Engineer: How does a nanobody grip a site where greasy side chains lie among charged groups and polar strand backbone? That is the problem posed by this bacterial antibiotic biosynthesis monooxygenase.

The target sequence is: MTGRRPVLAGLALAMLGGPAFAKEIGRVEELFPTYGLIGKMKAKPGMGPALVKILTAGAGEMPGCMAYLVAHEAKDPDAIWITELWDSKESHAASLKLPSVQEAIAKGRPMIAGFELSVETVPVIDTARN

The starting nanobody is: QLQLQESGPGLVKPSETLSLTCTVSGGEFLSENIFLSWIRQPPGKGLEWIGHIDYDGSTYYNPSLKNRVTISVDTSKNQFSLKLSSVTAADTAVYYCARNELGGAFLESRGQGTLVTVSS

Structure prediction before any mutation:
């Protein structure tokens, strides 16, 4: 399960309770994410597409990951935005030890120029979906 | 818990070399998923990335700094350093050290910052 909140229950649950109410119900349904990260890194010139390919290949099954979104900045393919949602901070920390993640880090690190933004977030209900 | 602390002179004369040291404590200093970085913020301006060093000693520096940057590590002291040569008033800024742990996105731990003024 990708951690998507059920539409049928999510509307009423979102309006009623936030995290505490979601926890009471979560023994029956998917849990709401409790931990998020938004980052922007810069690839070395011309390496953005290759770095994105490595980052997305390393994002195989990661227990507790509820969203992993990688994007090029629209006017700069070497500027890379990453948005992650996790069921817990502990699940994110555990993912750093996964062989697939470690392999992606080893392949990607020579391509990284810098780190421009790093923000830990506390996810809130998103009722506006595409 | 992981802490980063900048140290070094707060005043540097024009044309001289700015030299700062960052000490990392309370956590892993460096590994294959960690980059050690320097960042600065000139007065009234945004953050500017200076450069980084990874665990194998590889460095990458902001091209806008015209190869004036040297970043080095001392693993025996859990320290890494910045040298910025030939400074001018434009190099006056709050300087931060940072540790970026990779995993997809990355998690940054940043020092409190130290003001370095370039002045006669």

Analyst: The structures are models, so read every effect on binding as a prediction, not a measurement. Numbering runs sequentially along each chain, with no antibody scheme. Each mutant is built from the incumbent, the best design so far, and compared with it.

Engineer: In CDR1, the backbone of E32 hydrogen-bonds to target R109. What does E32P do?

Analyst: Predicted affinity is essentially unchanged, so the incumbent stays. Proline only grazes target I105 and R109, which suggests that the hydrogen bond contributes little.

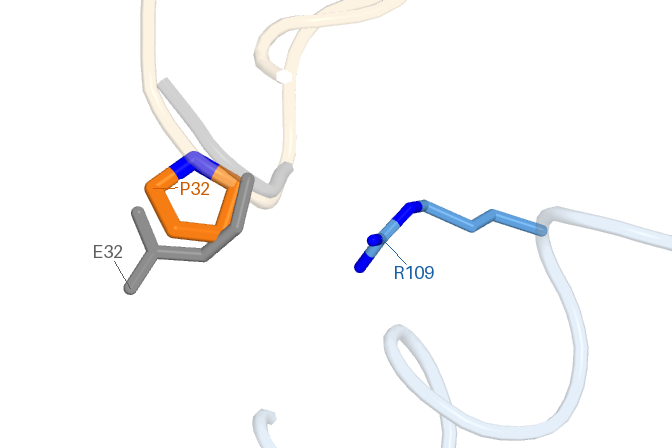
E32P beside target R109, with the old side chain gray, the new one orange and target residues blue. In every panel, a dashed line is a polar contact in that particular model; the text counts only contacts that most of the models share.

Engineer: Nearby, F35 rests against target R109, I112 and F115. How about F35W?

Analyst: The calculation strongly disfavors it. No reliable binding pose emerges, so crowding by the larger ring is only a guess.

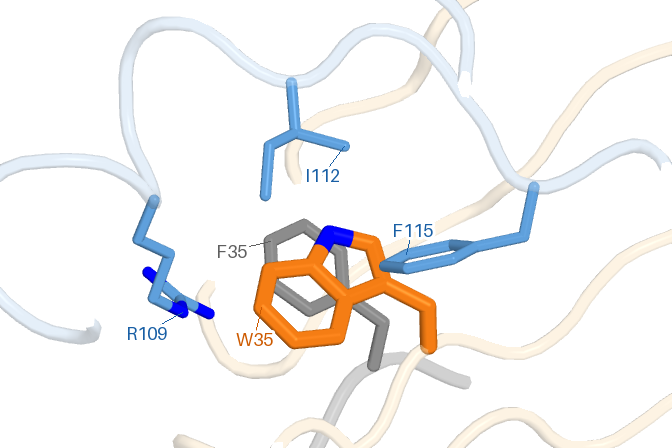
F35W with target R109, I112 and F115.

Engineer: E101 in CDR3 touches target L96. What happens with E101P?

Analyst: It is expected to reduce affinity sharply. The mutant cannot be placed with confidence; proline may restrict a backbone shape that the loop needs.

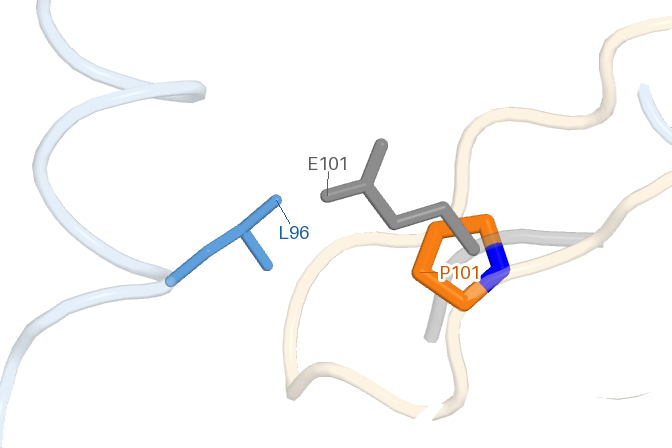
E101P with target L96.

Engineer: Its neighbor N100 leans on target F115. And N100H?

Analyst: That mutation is favored by the calculation and joins the incumbent. Histidine still meets F115, perhaps offering the aromatic ring a better surface than an amide does. Binder F106 loses contact with target G39.

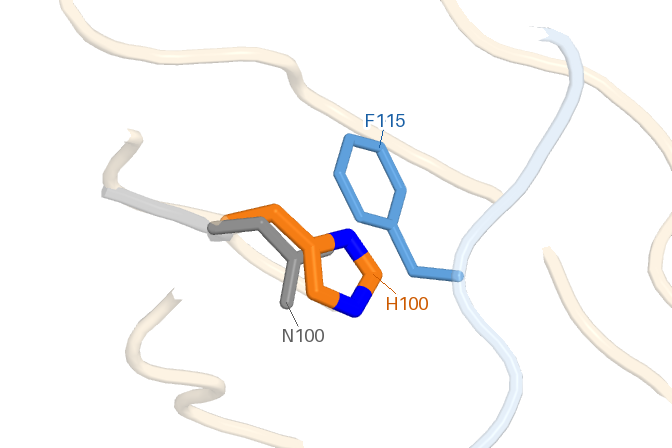
N100H with target F115.

Engineer: Y60 in CDR2 lies against target K44 and A113. How does Y60W fare?

Analyst: It is disfavored, and tyrosine stays. Tryptophan touches the same residues, so the contacts leave the result unexplained.

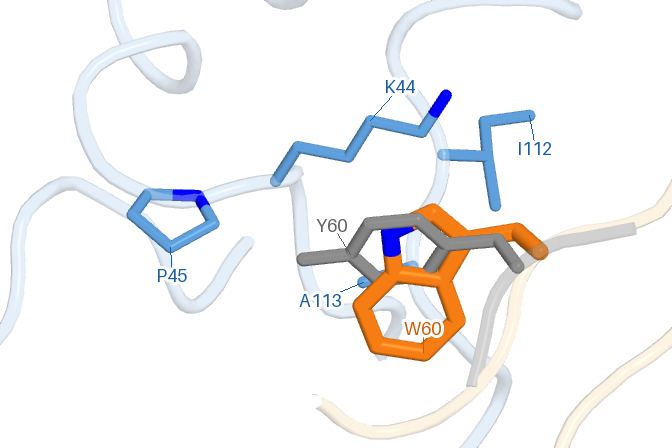
Y60W with target K44, P45, I112 and A113.

Engineer: Back at H100, against target F115, what about H100Y?

Analyst: Expect a large reduction in affinity. Tyrosine keeps the F115 contact, but binder L107 parts from target L37 and H92. Histidine's compact ring may fit where a longer one displaces the loop.

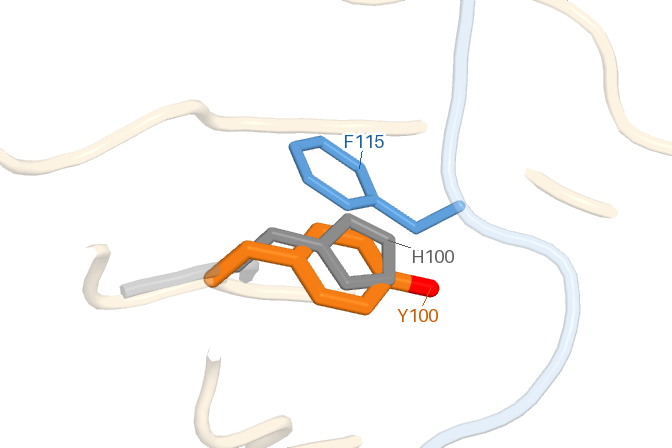
H100Y with target F115.

Engineer: With H100 in place, F35 still meets target R109, I112 and F115. What does F35W do in this background?

Analyst: Again it is strongly disfavored. Tryptophan keeps those partners, reaches target G114 and hydrogen-bonds to the I112 backbone. However, binder framework residue W49 trades target A113 and G114 for E116, and binder D54 loses its packing against R109. The larger ring seems to gain contacts at its neighbors' expense.

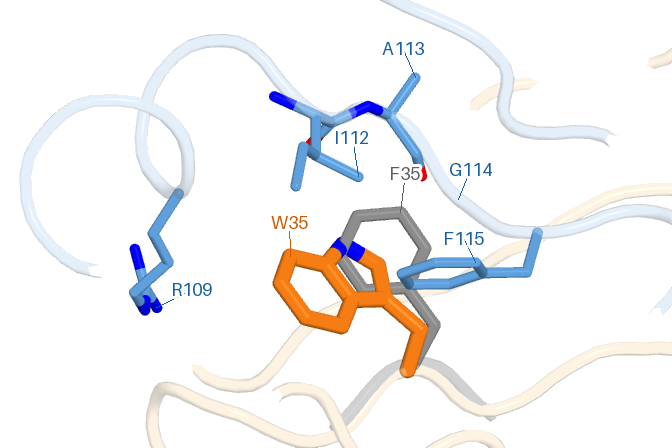
F35W with target R109 and I112 through F115, the old binder overlaid on the new pose.

Engineer: Suppose F35I, at that same patch, comes with E108T in CDR3, where the backbone hydrogen-bonds to target S118?

Analyst: The pair is expected to reduce affinity. Threonine preserves the backbone bond, while isoleucine touches R109 and F115 but misses I112. Poorer coverage of the patch could be responsible, though the two mutations cannot be separated.

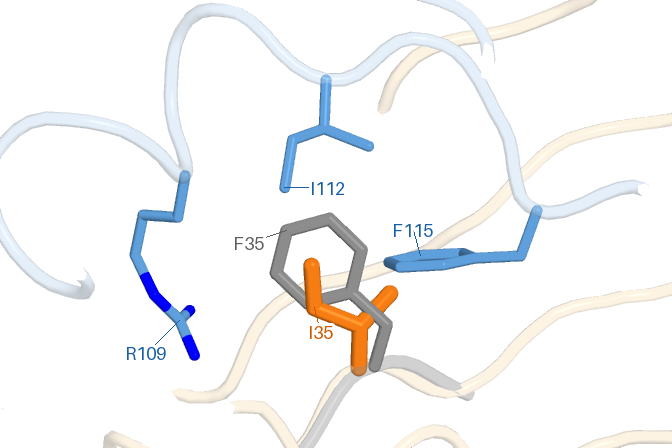
F35I with target R109, I112 and F115.

Engineer: D54 in CDR2 forms a salt bridge with target R109. F106 in CDR3 contacts target K40, M41, F115, L117 and S118, its backbone bonding to S118. What of D54E with F106M?

Analyst: The calculation disfavors them heavily, and there is no dependable pose to inspect. Both new side chains are more flexible and may cost more to hold in place, but neither can be singled out.

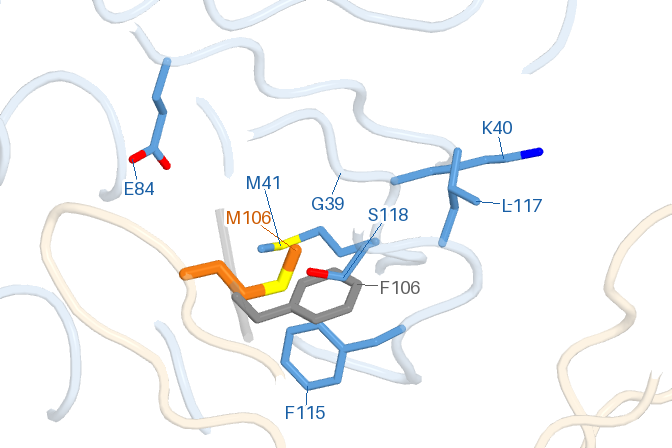
F106M with target residues including M41, F115, L117 and S118.

Engineer: A105 in CDR3 sits against target I82 and E84, with a backbone hydrogen bond to E84. What follows from A105M?

Analyst: Affinity is expected to fall steeply. Methionine keeps those interactions and adds target L37 and G39, while binder L107 loses L37. The longer side chain may compete for space with its own loop.

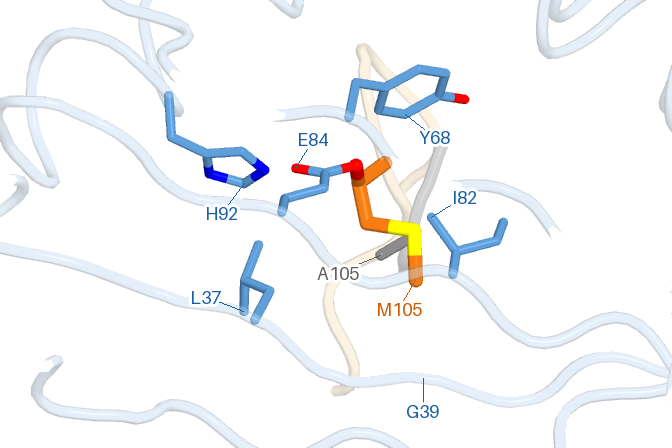
A105M with target residues including L37, G39, I82 and E84.

Engineer: Next door, G104 only brushes target M41, L55, Y68, I82 and E84. How does G104I compare?

Analyst: It is strongly disfavored. Isoleucine reaches target G58, A59, M62, Y68 and V101, and its backbone bonds to Y68. Yet binder F106 loses its backbone bond to target S118, and binder L107 leaves target L37. Accommodating the side chain probably pulls the loop out of position.

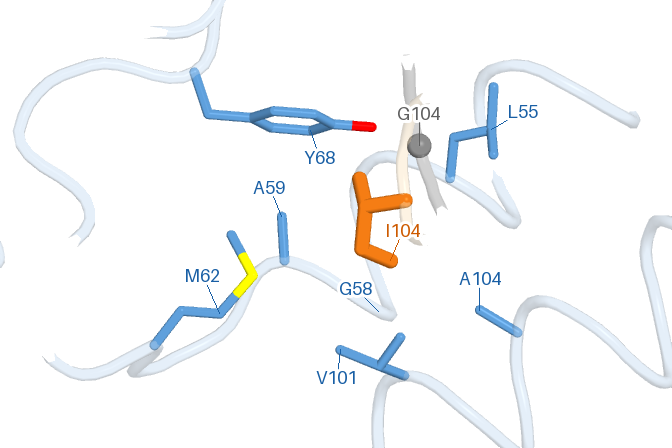
G104I with target residues including G58, A59, M62, Y68 and V101.

Engineer: And G104D, at the same lightly touching glycine?

Analyst: This too is expected to reduce affinity greatly. Its pose is uncertain, but a carboxylate would plausibly suit neither the hydrophobic surroundings nor target E84. Both replacements are consistent with a need for glycine's small size or backbone freedom.

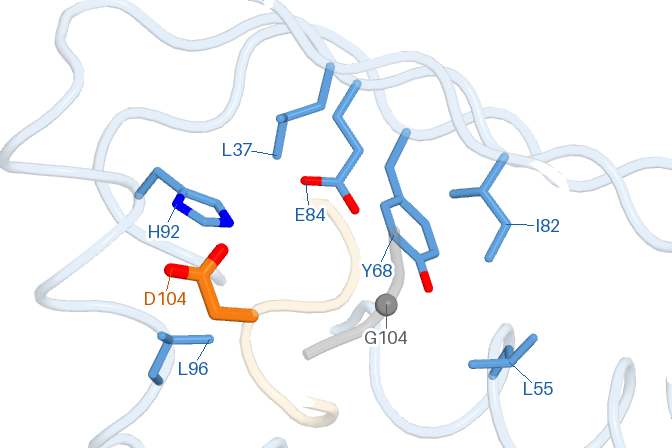
G104D overlaid on the earlier design's pose, with target residues including L55, Y68, I82 and E84.

Engineer: F106 spans the target strands around M41 and F115 and bonds to S118. What about F106W alone?

Analyst: The calculation disfavors it by a wide margin. Tryptophan picks up target G39 and I82 but loses L117 and the S118 hydrogen bond, and binder A105 and L107 also shed contacts. Its bulk likely unseats this stretch of CDR3.

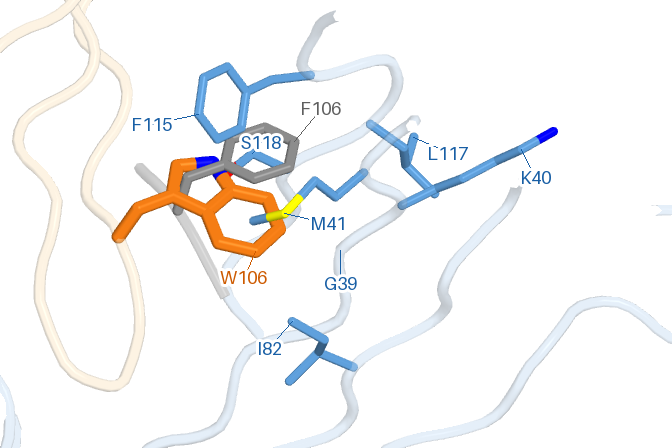
F106W with target residues including G39, M41, I82, F115 and S118.

Engineer: Returning to A105, beside target I82 and E84, what does A105T give?

Analyst: A reduction in predicted affinity. Threonine retains the E84 bond and adds target L37, but binder E108 loses its backbone bond to target S118. As with methionine, a side chain larger than alanine's appears to disturb the loop farther along.

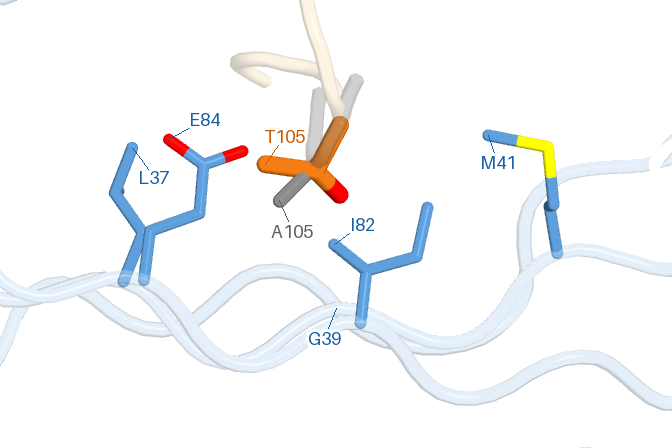
A105T with target L37, G39, M41, I82 and E84.

Engineer: D56 in CDR2 has no stable target contact, while F106 has its strand contacts and its bond to target S118. How do D56S and F106G fare together?

Analyst: They are expected to enhance affinity, and both enter the incumbent. S56 makes no stable contact either. G106 gives up the ring's packing but keeps the backbone bond, and binder D54 loses its salt bridge to target R109. Glycine might relieve strain, or removing the charge at 56 might help; the contacts do not settle which mutation matters.

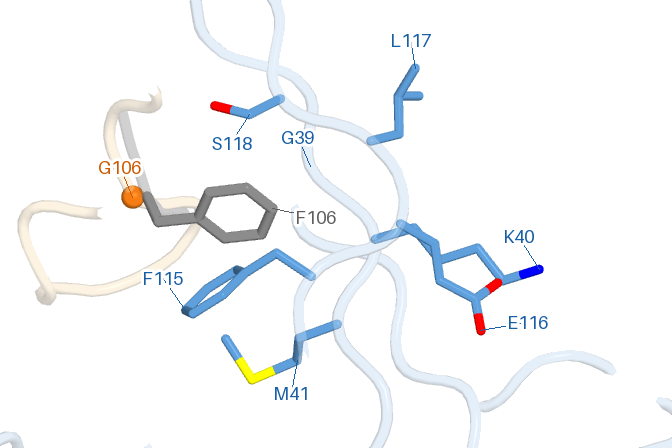
F106G with target residues including M41, F115, L117 and S118.

Engineer: I34 in CDR1 makes no lasting contact with the target. What about I34Y?

Analyst: The calculation favors it, making this mutant the incumbent. Tyrosine only skims target L96, but binder E101 now rests against L96 and hydrogen-bonds to target H92. The benefit may be indirect, with tyrosine bracing CDR3.

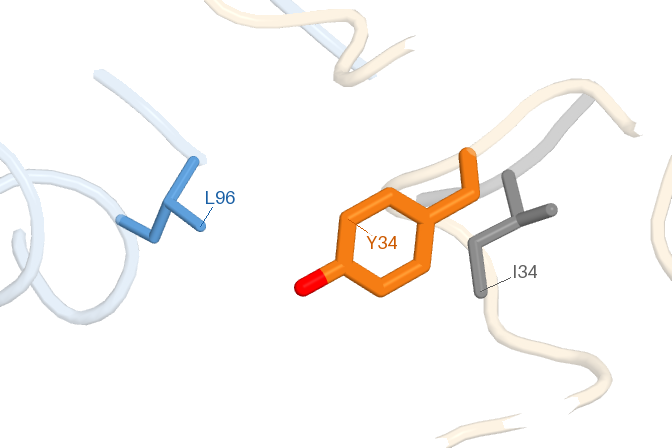
I34Y with target L96.

Engineer: L102 in CDR3 contacts target I105, R109 and F115, and binder G106 bonds to target S118. What happens with L102W plus G106I?

Analyst: Together they are strongly disfavored. Tryptophan spreads across a broader surface, including target M41, L55 and I112, and isoleucine meets G39, M41 and F115. However, the hydrogen bonds from binder positions 106, 33 and 101 to target S118, Q102 and H92, respectively, disappear. Added bulk may spoil the polar fit, though either mutation could be responsible.

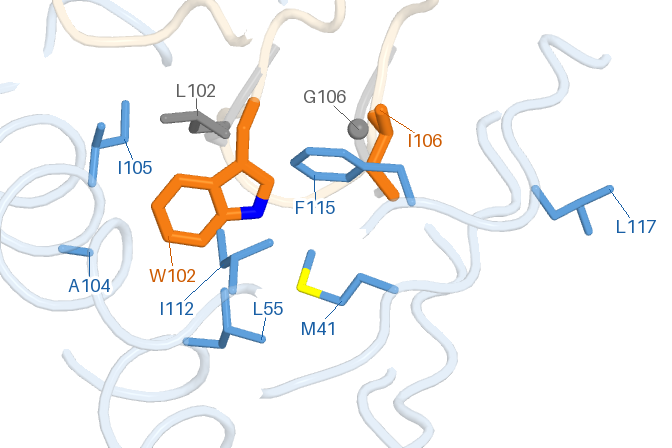
L102W and G106I with target residues including M41, L55, I105, I112 and F115.

Engineer: Which design comes out best overall?

Analyst: The one carrying I34Y, D56S, N100H and F106G, which the calculation strongly favors over the start and models with a confident interface.

Its sequence is: QLQLQESGPGLVKPSETLSLTCTVSGGEFLSENYFLSWIRQPPGKGLEWIGHIDYSGSTYYNPSLKNRVTISVDTSKNQFSLKLSSVTAADTAVYYCARHELGGAGLESRGQGTLVTVSS

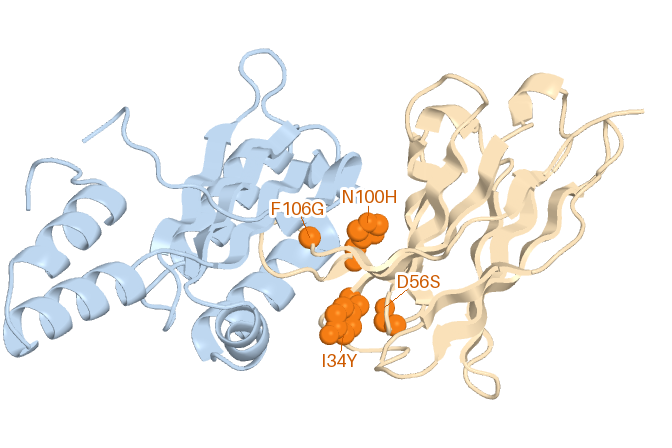
The whole final complex, with the target pale blue, the binder pale orange and side chains that differ from the start as orange spheres.

Engineer: So what does this target want from a binder?

Analyst: The predictions favor a slim CDR3 whose backbone can hydrogen-bond to the target's strands, from binder 105 to target E84 and from 106 and 108 to S118. That means glycine at 104 and alanine at 105, with glycine at 106 favored at least alongside S56.

On the target surface formed by I105, R109, I112 and F115, they favor moderate bulk: binder F35, a compact H100 ring and the retained L102. Binder H52 and Y60 cover target A113, D54 and Y55 flank target R109, and Y34 may help binder E101 reach target H92 and L96.

They argue against tryptophan at 35, 60 or 106, tyrosine at 100, proline at 101 and larger residues at 104 or 105. Extra packing is not expected to enhance affinity here when it costs the loop its existing hydrogen bonds or displaces its neighbors.